The target was a bacterial CENP-V/GFA domain-containing protein, possibly a single domain of it.

Target sequence: MIDKDNNQGQCSCGEIQYELTESPMFVHCCHCTWCQKETGSAFAINALIEAANIQLVKGYPEIIQTPTNSGAGQDIIRCPSCKTALWSNYGAAKKAVCFVRVGTLNNPSCCPPDIHIFTSTKQSWVPLDNSVPVMTEYYQRSKFWPDESIARYKHAINAELERNNE

Starting nanobody (numbered sequentially, as is the target): QVQLQESGGGLVQAGGSLRLSCVASGRITSANIMVWFRQAPGKERKFVAAIFGGETSYAESVKGRFTISRDNAKNTVHLQMNSLKPEDTAVYYCHSIDVDRDRAYWGKGTQVTVSS

Predicted complex (target, then binder):
Amino acid sequence: MIDKDNNQGQCSCGEIQYELTESPMFVHCCHCTWCQKETGSAFAINALIEAANIQLVKGYPEIIQTPTNSGAGQDIIRCPSCKTALWSNYGAAKKAVCFVRVGTLNNPSCCPPDIHIFTSTKQSWVPLDNSVPVMTEYYQRSKFWPDESIARYKHAINAELERNNE
Amino acid sequence: QVQLQESGGGLVQAGGSLRLSCVASGRITSANIMVWFRQAPGKERKFVAAIFGGETSYAESVKGRFTISRDNAKNTVHLQMNSLKPEDTAVYYCHSIDVDRDRAYWGKGTQVTVSS
């Protein structure tokens, strides 16, 4: 049996508990100013995973529509009691892919960043590990993601498109 | 930035055919998922067909009647619509999803009207 903490997460108060049923497709460390403001930190670490691969174990999170710098907005999934942000939906994949806040995993060190993005606004006092790619802005996913992760992403989008069927 | 323009809509009798085209202003590649949606009056926009990497998918209501295809050299996606029914009446929208850059674009739509 693997350590349960490697794939389980929760909010600060424990009322929302979830489990990842697959490994993440890719992990971002985002240094953009929106992420800094949203988290109150120097960056946000998000694990990208299909929505179908997040299983609620306990509780019912709330969905909070939140403005973004682009104006497109994003949905942040939060605990209704303690307001911990657990994951979000945004970008072209919208509901099909979730951006899981790695800090809410019971063992966050299981999901180190695969890439640093938007380092053009990185806090100057935060050093970076050169063992992974560092991007001043966004990037071309096909250059860095494993082929399996790209295939998973495309299939998640297609499944969401088909769910909007008549 | 990609701009999409649909054409080929119009009025047709039930049982007839139409071919829609969507021309993109920027290069579309295998990293682009190209989609047709439709919106009937008073209804929400619904999926019709998608093409990516040579794979196609269709809404159940159009399988066997509609065919999506793409010509990347001409930055064009087509929707061949056969055996049209009055319930196919809608505005048809072209949609592009750029998986690499995580961006999506909508066309302005083209009206298809199928008379009984």

All structures and binding effects here are computed predictions, not experimental findings.

The first step was Arg101→Thr in the binder's CDR3, where the arginine grazed the target's Tyr138 and Gln140. Next to the starting design, which served as the template, the variant was predicted to bind far worse. It had no reliable binding pose. Such light contacts hardly explain this, though a short, β-branched residue may have suited the loop poorly.

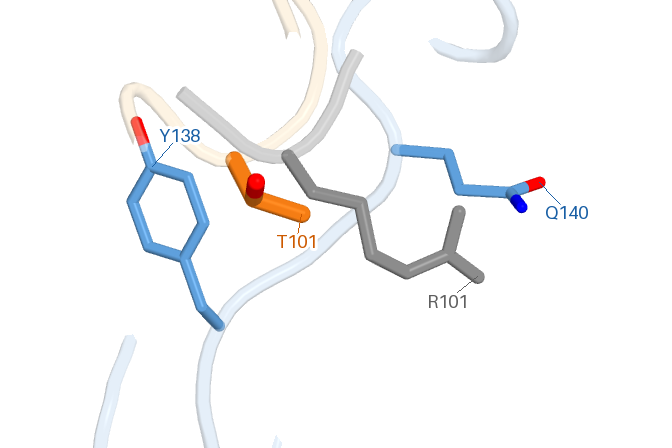
Arg101→Thr beside target Tyr138 and Gln140, with the old side chain gray, the new one orange and target residues blue. Throughout, dashed lines are the polar contacts of just the one model drawn; only those that persist from model to model count as bonds in the text.

Asp102→Asn changed a CDR3 residue that lay against target Gly91, formed a salt bridge with Arg141, and hydrogen-bonded to Tyr153 and the Ala92 backbone. The predicted outcome was a large loss of affinity, and the binder could not be placed with confidence. Asparagine is nearly the same shape but neutral, so the charge facing Arg141 was probably essential.

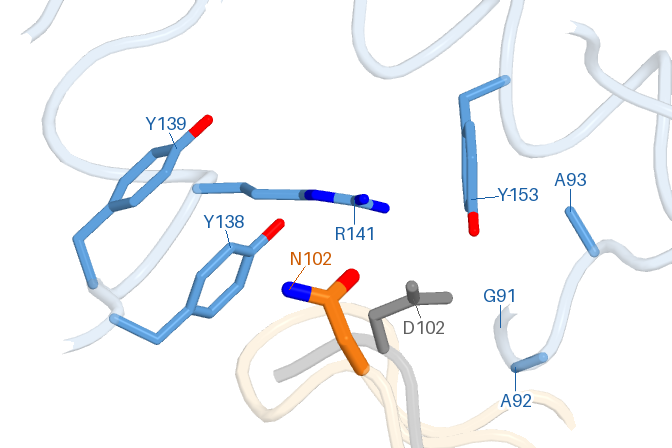
Asp102→Asn overlaid on the template's pose, near target Ala92, Arg141 and Tyr153.

In CDR2, Phe52→Asp replaced a ring that rested on Lys154 and Asn158 of the target's helix. The modelled affinity came out ahead of the template's. The aspartate made a salt bridge with Lys154 and a hydrogen bond to Asn158, while binder Ser57 gave up its own bond to Asn158. A carboxylate apparently matched this polar patch better than a ring. This variant became the template.

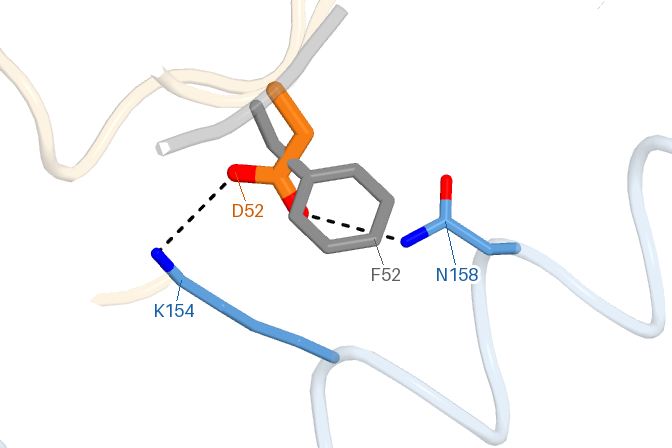
Phe52→Asp with target Lys154 and Asn158.

Asp100→Glu lengthened a CDR3 residue that hydrogen-bonded to target Gln140, Ser142 and the backbone of Arg141 and Ser142. The variant was predicted to be a weaker binder than the template. Glutamate kept most of these bonds but lost the one to Gln140, and binder Arg101 slipped off that residue too. The charge was unchanged, so the extra length was the likely problem.

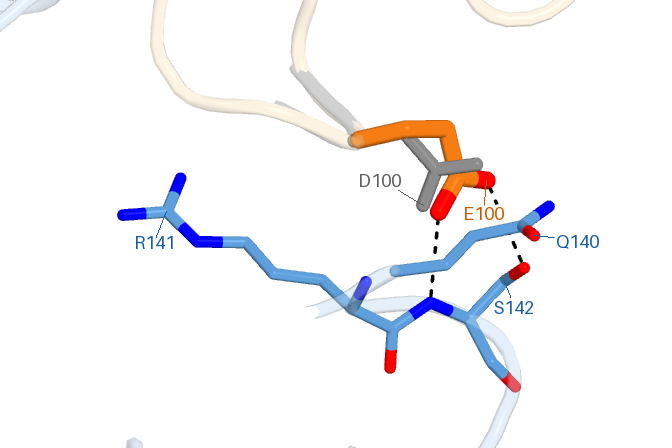
Asp100→Glu with target Gln140, Arg141 and Ser142.

The next step, Tyr58→Trp, enlarged a CDR2 residue that only brushed target Asn165. Next to the template, the variant was expected to bind about equally well. Tryptophan found no lasting contact, which suggested that this position lay too far out to matter. A hydrogen bond from the binder's Ser30 backbone to target Lys154 reappeared, but the change was not kept.

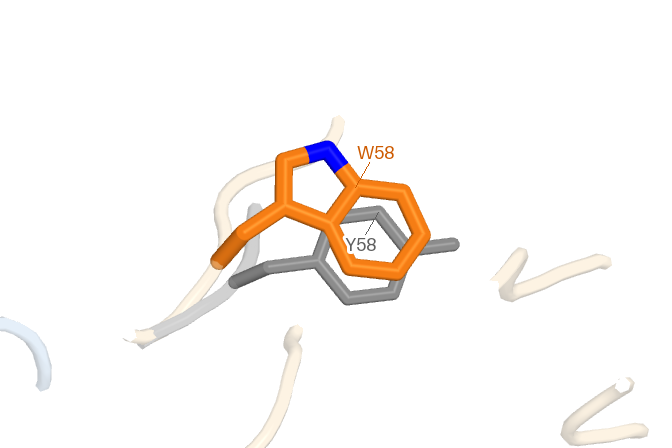
Tyr58→Trp, with no target residue close enough to draw.

Asp100→His returned to the aspartate bonded to the target's Gln140–Ser142 stretch. Here the prediction was a large drop in affinity. The pose shifted, and histidine leaned on target Ser142 and Ile150, retaining only the backbone-to-backbone bond with Arg141. The ring probably could not stand in for a compact carboxylate as a hydrogen-bond acceptor.

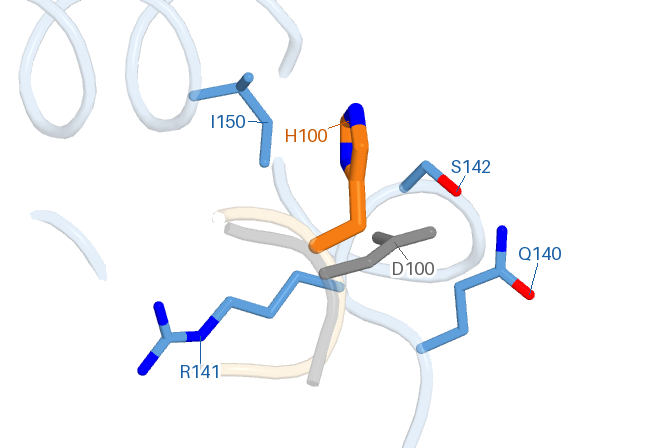
Asp100→His with target Gln140, Arg141, Ser142 and Ile150.

Asp100→Leu put a hydrophobic side chain into the same network around target Gln140 and Ser142. Its computed affinity came out far behind the template's, and no dependable pose emerged. Leucine's side chain cannot hydrogen-bond and would presumably have left the target's polar groups unpartnered. Both length and charge seemed to matter here, and Asp100 stayed.

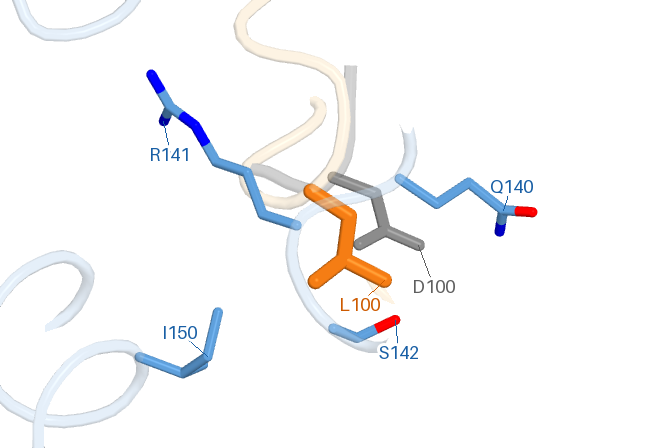
Asp100→Leu overlaid on the template's pose, near target Gln140, Arg141, Ser142 and Ile150.

Asp52→Trp swapped the binder's partner for target Lys154 and Asn158 for a large aromatic residue. The variant was modelled as a weaker binder than the template. Tryptophan made no persistent contact, and binder Arg101 lost touch with target Gln140. As with the original phenylalanine, a ring seemed a poor substitute for the salt bridge and hydrogen bond.

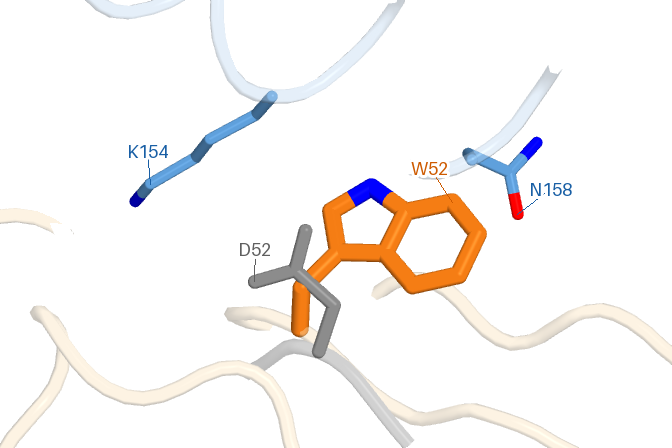
Asp52→Trp with target Lys154 and Asn158.

In CDR1, Ile33→Tyr changed a residue that sat against Ile157 on the target's helix. Compared with the template, the variant was predicted to bind far worse. It yielded no trustworthy pose, so the cause can only be inferred: tyrosine may have been too bulky and polar for a snug contact between aliphatic side chains.

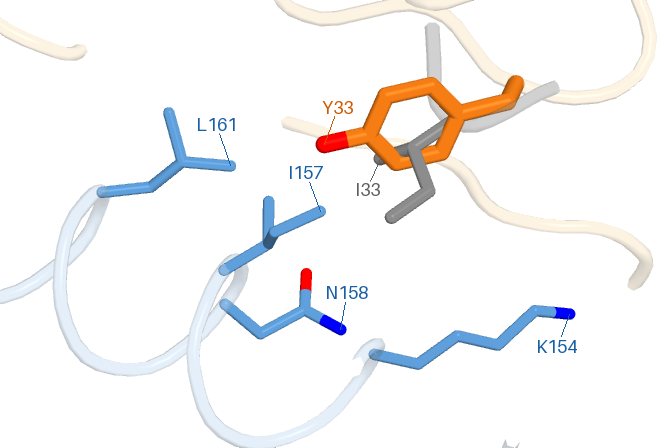
Ile33→Tyr overlaid on the template's pose, near target Lys154, Ile157, Asn158 and Leu161.

Arg103→Phe altered a CDR3 residue in marginal contact with target Ala92. The predicted outcome was essentially no change in affinity. Phenylalanine touched Ala92 just as lightly. Nearby, binder Asp102 and Ala104 lost their packing against target Tyr138 and Ala92 respectively, while the Ser30 bond returned. The position appeared to contribute little, and the template stood.

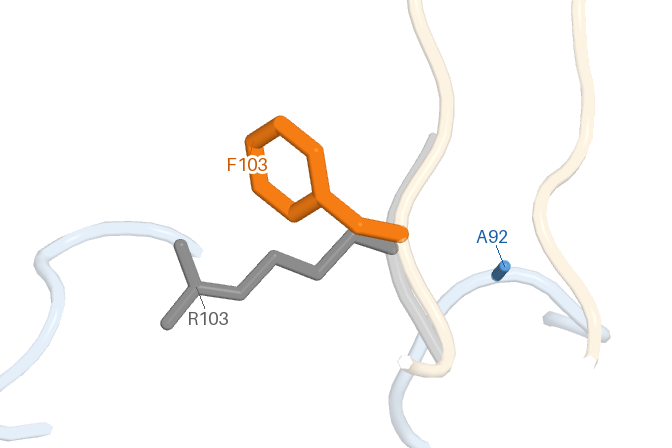
Arg103→Phe with target Ala92.

Ile33→Asp placed a charge where the binder's isoleucine met target Ile157. The modelled affinity fell far behind that of the template, and the complex had no well-defined pose. Burying a carboxylate against a hydrophobic residue is costly. Together with the tyrosine result, this suggested a need for a nonpolar side chain of moderate size.

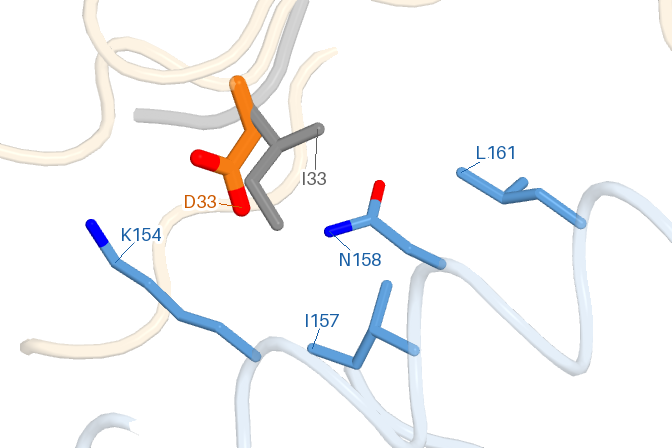
Ile33→Asp overlaid on the template's pose, near target Lys154, Ile157, Asn158 and Leu161.

Asp52→Ala trimmed away the carboxylate that engaged target Lys154 and Asn158. The variant was predicted to be a weaker binder than the template. Alanine still touched Lys154 but made neither polar interaction. Contacts also shuffled elsewhere: binder Phe37 left target Leu161, for example, and binder Glu55 bonded to target His155. With a small residue and two aromatics all trailing aspartate, its advantage probably lay in its chemistry more than its size.

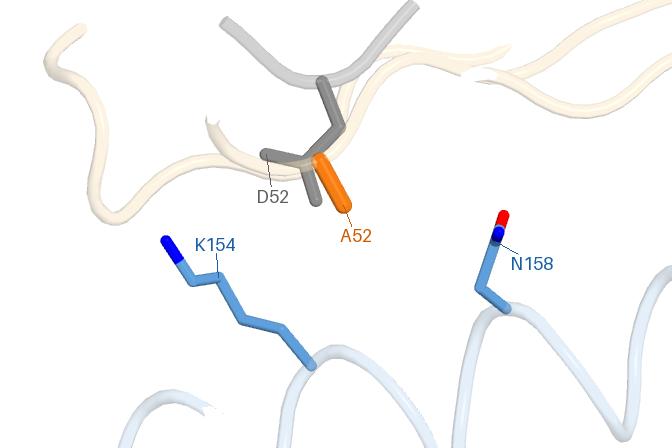
Asp52→Ala with target Lys154 and Asn158.

Ala31→Leu enlarged a CDR1 residue that had no stable contact with the target. Next to the template, the variant was expected to bind better. Leucine reached just far enough to skim target Ser142, Ile150 and Lys154. Binder Arg101 gained a hydrogen bond to target Gln140, and the Ser30 bond returned, although that had also happened in steps without any gain. Leucine may have filled a gap at the rim and steadied the neighboring loops. This variant became the template.

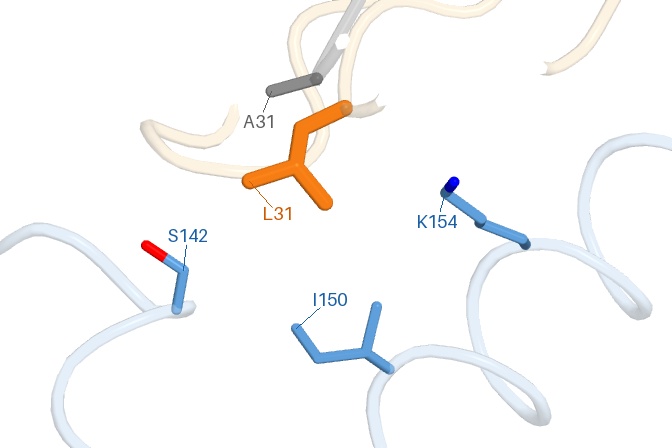
Ala31→Leu with target Ser142, Ile150 and Lys154.

Ala59→Gly removed a CDR2 methyl group at the fringe of target Asn165. The prediction was no real change in affinity. Glycine stayed in faint contact, while framework residues Arg38 and Ser61 lost their salt bridge and hydrogen bond to target Glu166. Those links to the tip of the target's chain thus seemed to be worth little. The change was not adopted.

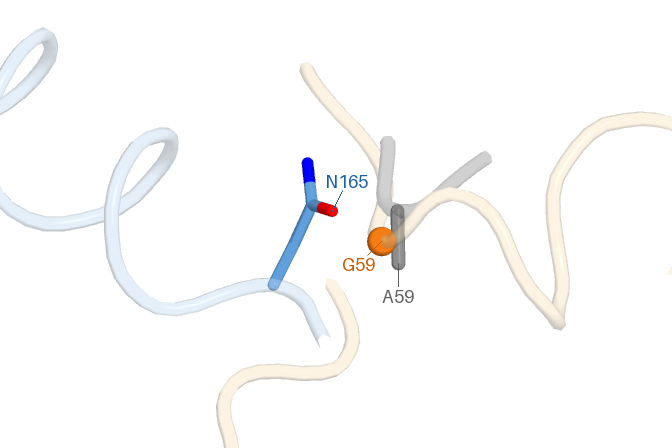
Ala59→Gly with target Asn165.

Arg101→Tyr changed a CDR3 residue that by now both lay against target Gln140 and hydrogen-bonded to it. The computed affinity came out about even with the template's. Tyrosine preserved both interactions and added contact with target Tyr139, while binder Glu60 lost a backbone bond to target Asn165. Given the earlier threonine result, reach may have mattered here more than positive charge. Arg101 was retained.

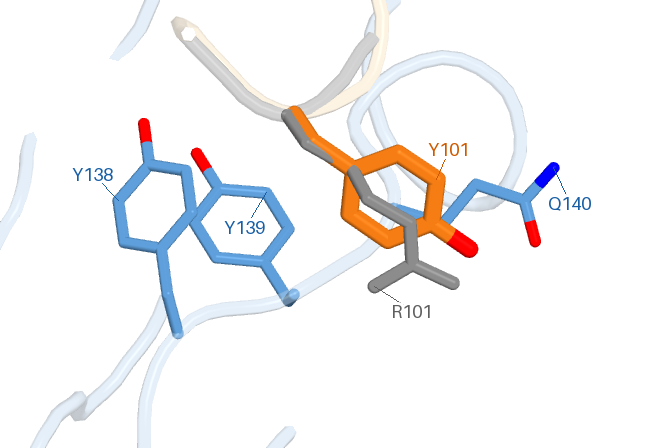
Arg101→Tyr with target Tyr138, Tyr139 and Gln140.

Tyr58→Phe took the hydroxyl off the CDR2 residue that grazed target Asn165. The variant was modelled as about as effective a binder as the template, which stayed in place. Phenylalanine made the same glancing contact. All three aromatics performed alike, as would be expected at the edge of an interface.

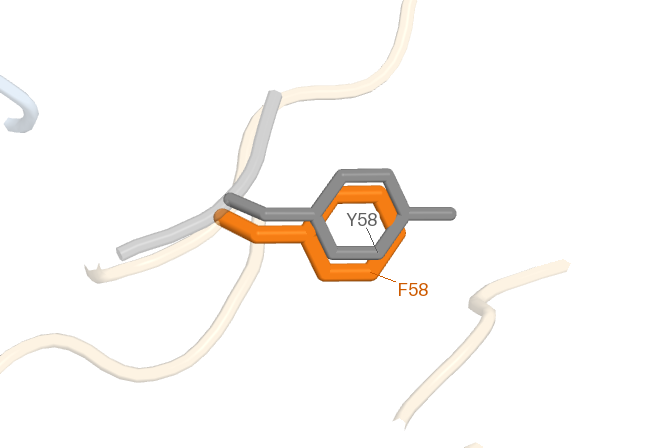
Tyr58→Phe, with no target residue near enough to show.

Ala104→Arg introduced a long, charged side chain where CDR3 rested on target Ala92. Next to the template, the variant was predicted to bind about equally well. Arginine kept that contact and hydrogen-bonded to the Ala92 backbone, and binder Asp102 also settled against Ala92. However, the arginine lay against target Lys94, and repulsion between the two positive charges may have cancelled the gains. The change was not carried forward.

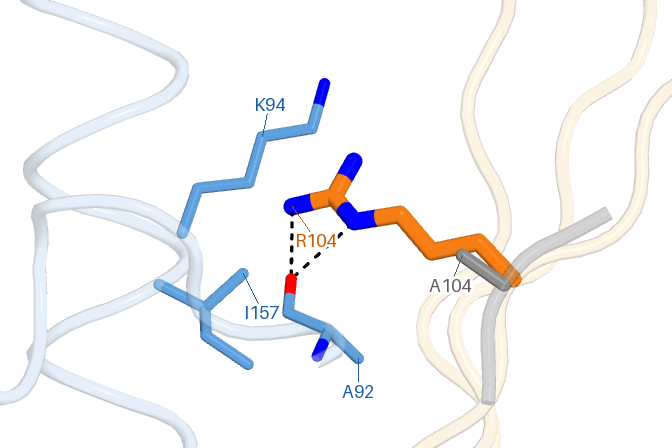
Ala104→Arg with target Ala92, Lys94 and Ile157.

The best design overall was Ala31→Leu/Phe52→Asp. It was predicted to bind far better than the starting nanobody, with a confidently modelled interface.

Final sequence: QVQLQESGGGLVQAGGSLRLSCVASGRITSLNIMVWFRQAPGKERKFVAAIDGGETSYAESVKGRFTISRDNAKNTVHLQMNSLKPEDTAVYYCHSIDVDRDRAYWGKGTQVTVSS

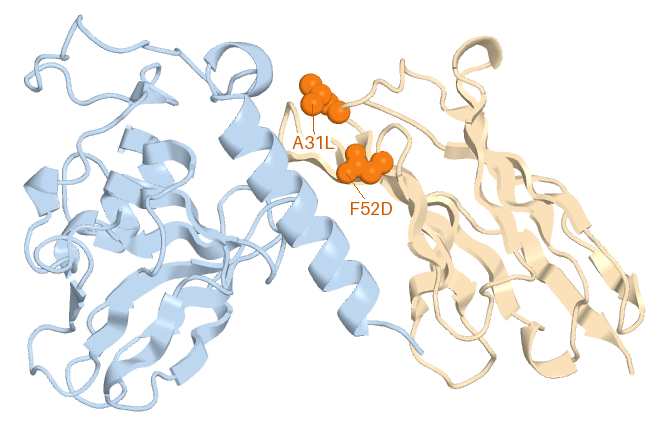
The final complex, with the target pale blue, the binder pale orange and the side chains that differ from the start as orange spheres.

The predictions favored a binder that combined short acidic side chains with hydrophobic packing along the target's helix. In CDR3, binder Asp100 engaged the target's Gln140–Ser142 stretch, and Asp102 paired with target Arg141 and Tyr153. In CDR2, Asp52 suited target Lys154 and Asn158. Binder Ile33 covered target Ile157, and the interface also used the untested binder residues Ile97 on Ile157, Val99 on Tyr153 and Lys154, and Val35, Phe37 and Phe47 on Leu161. Leucine was preferred to alanine at binder position 31, and position 101 accepted a large residue able to hydrogen-bond to target Gln140.

The models argued against removing any of the three acidic charges, lengthening Asp100, putting an aromatic or charged residue at binder position 33, or placing threonine at 101. Binder positions 58, 59, 103 and 104 tolerated the changes tried but offered no predicted gain.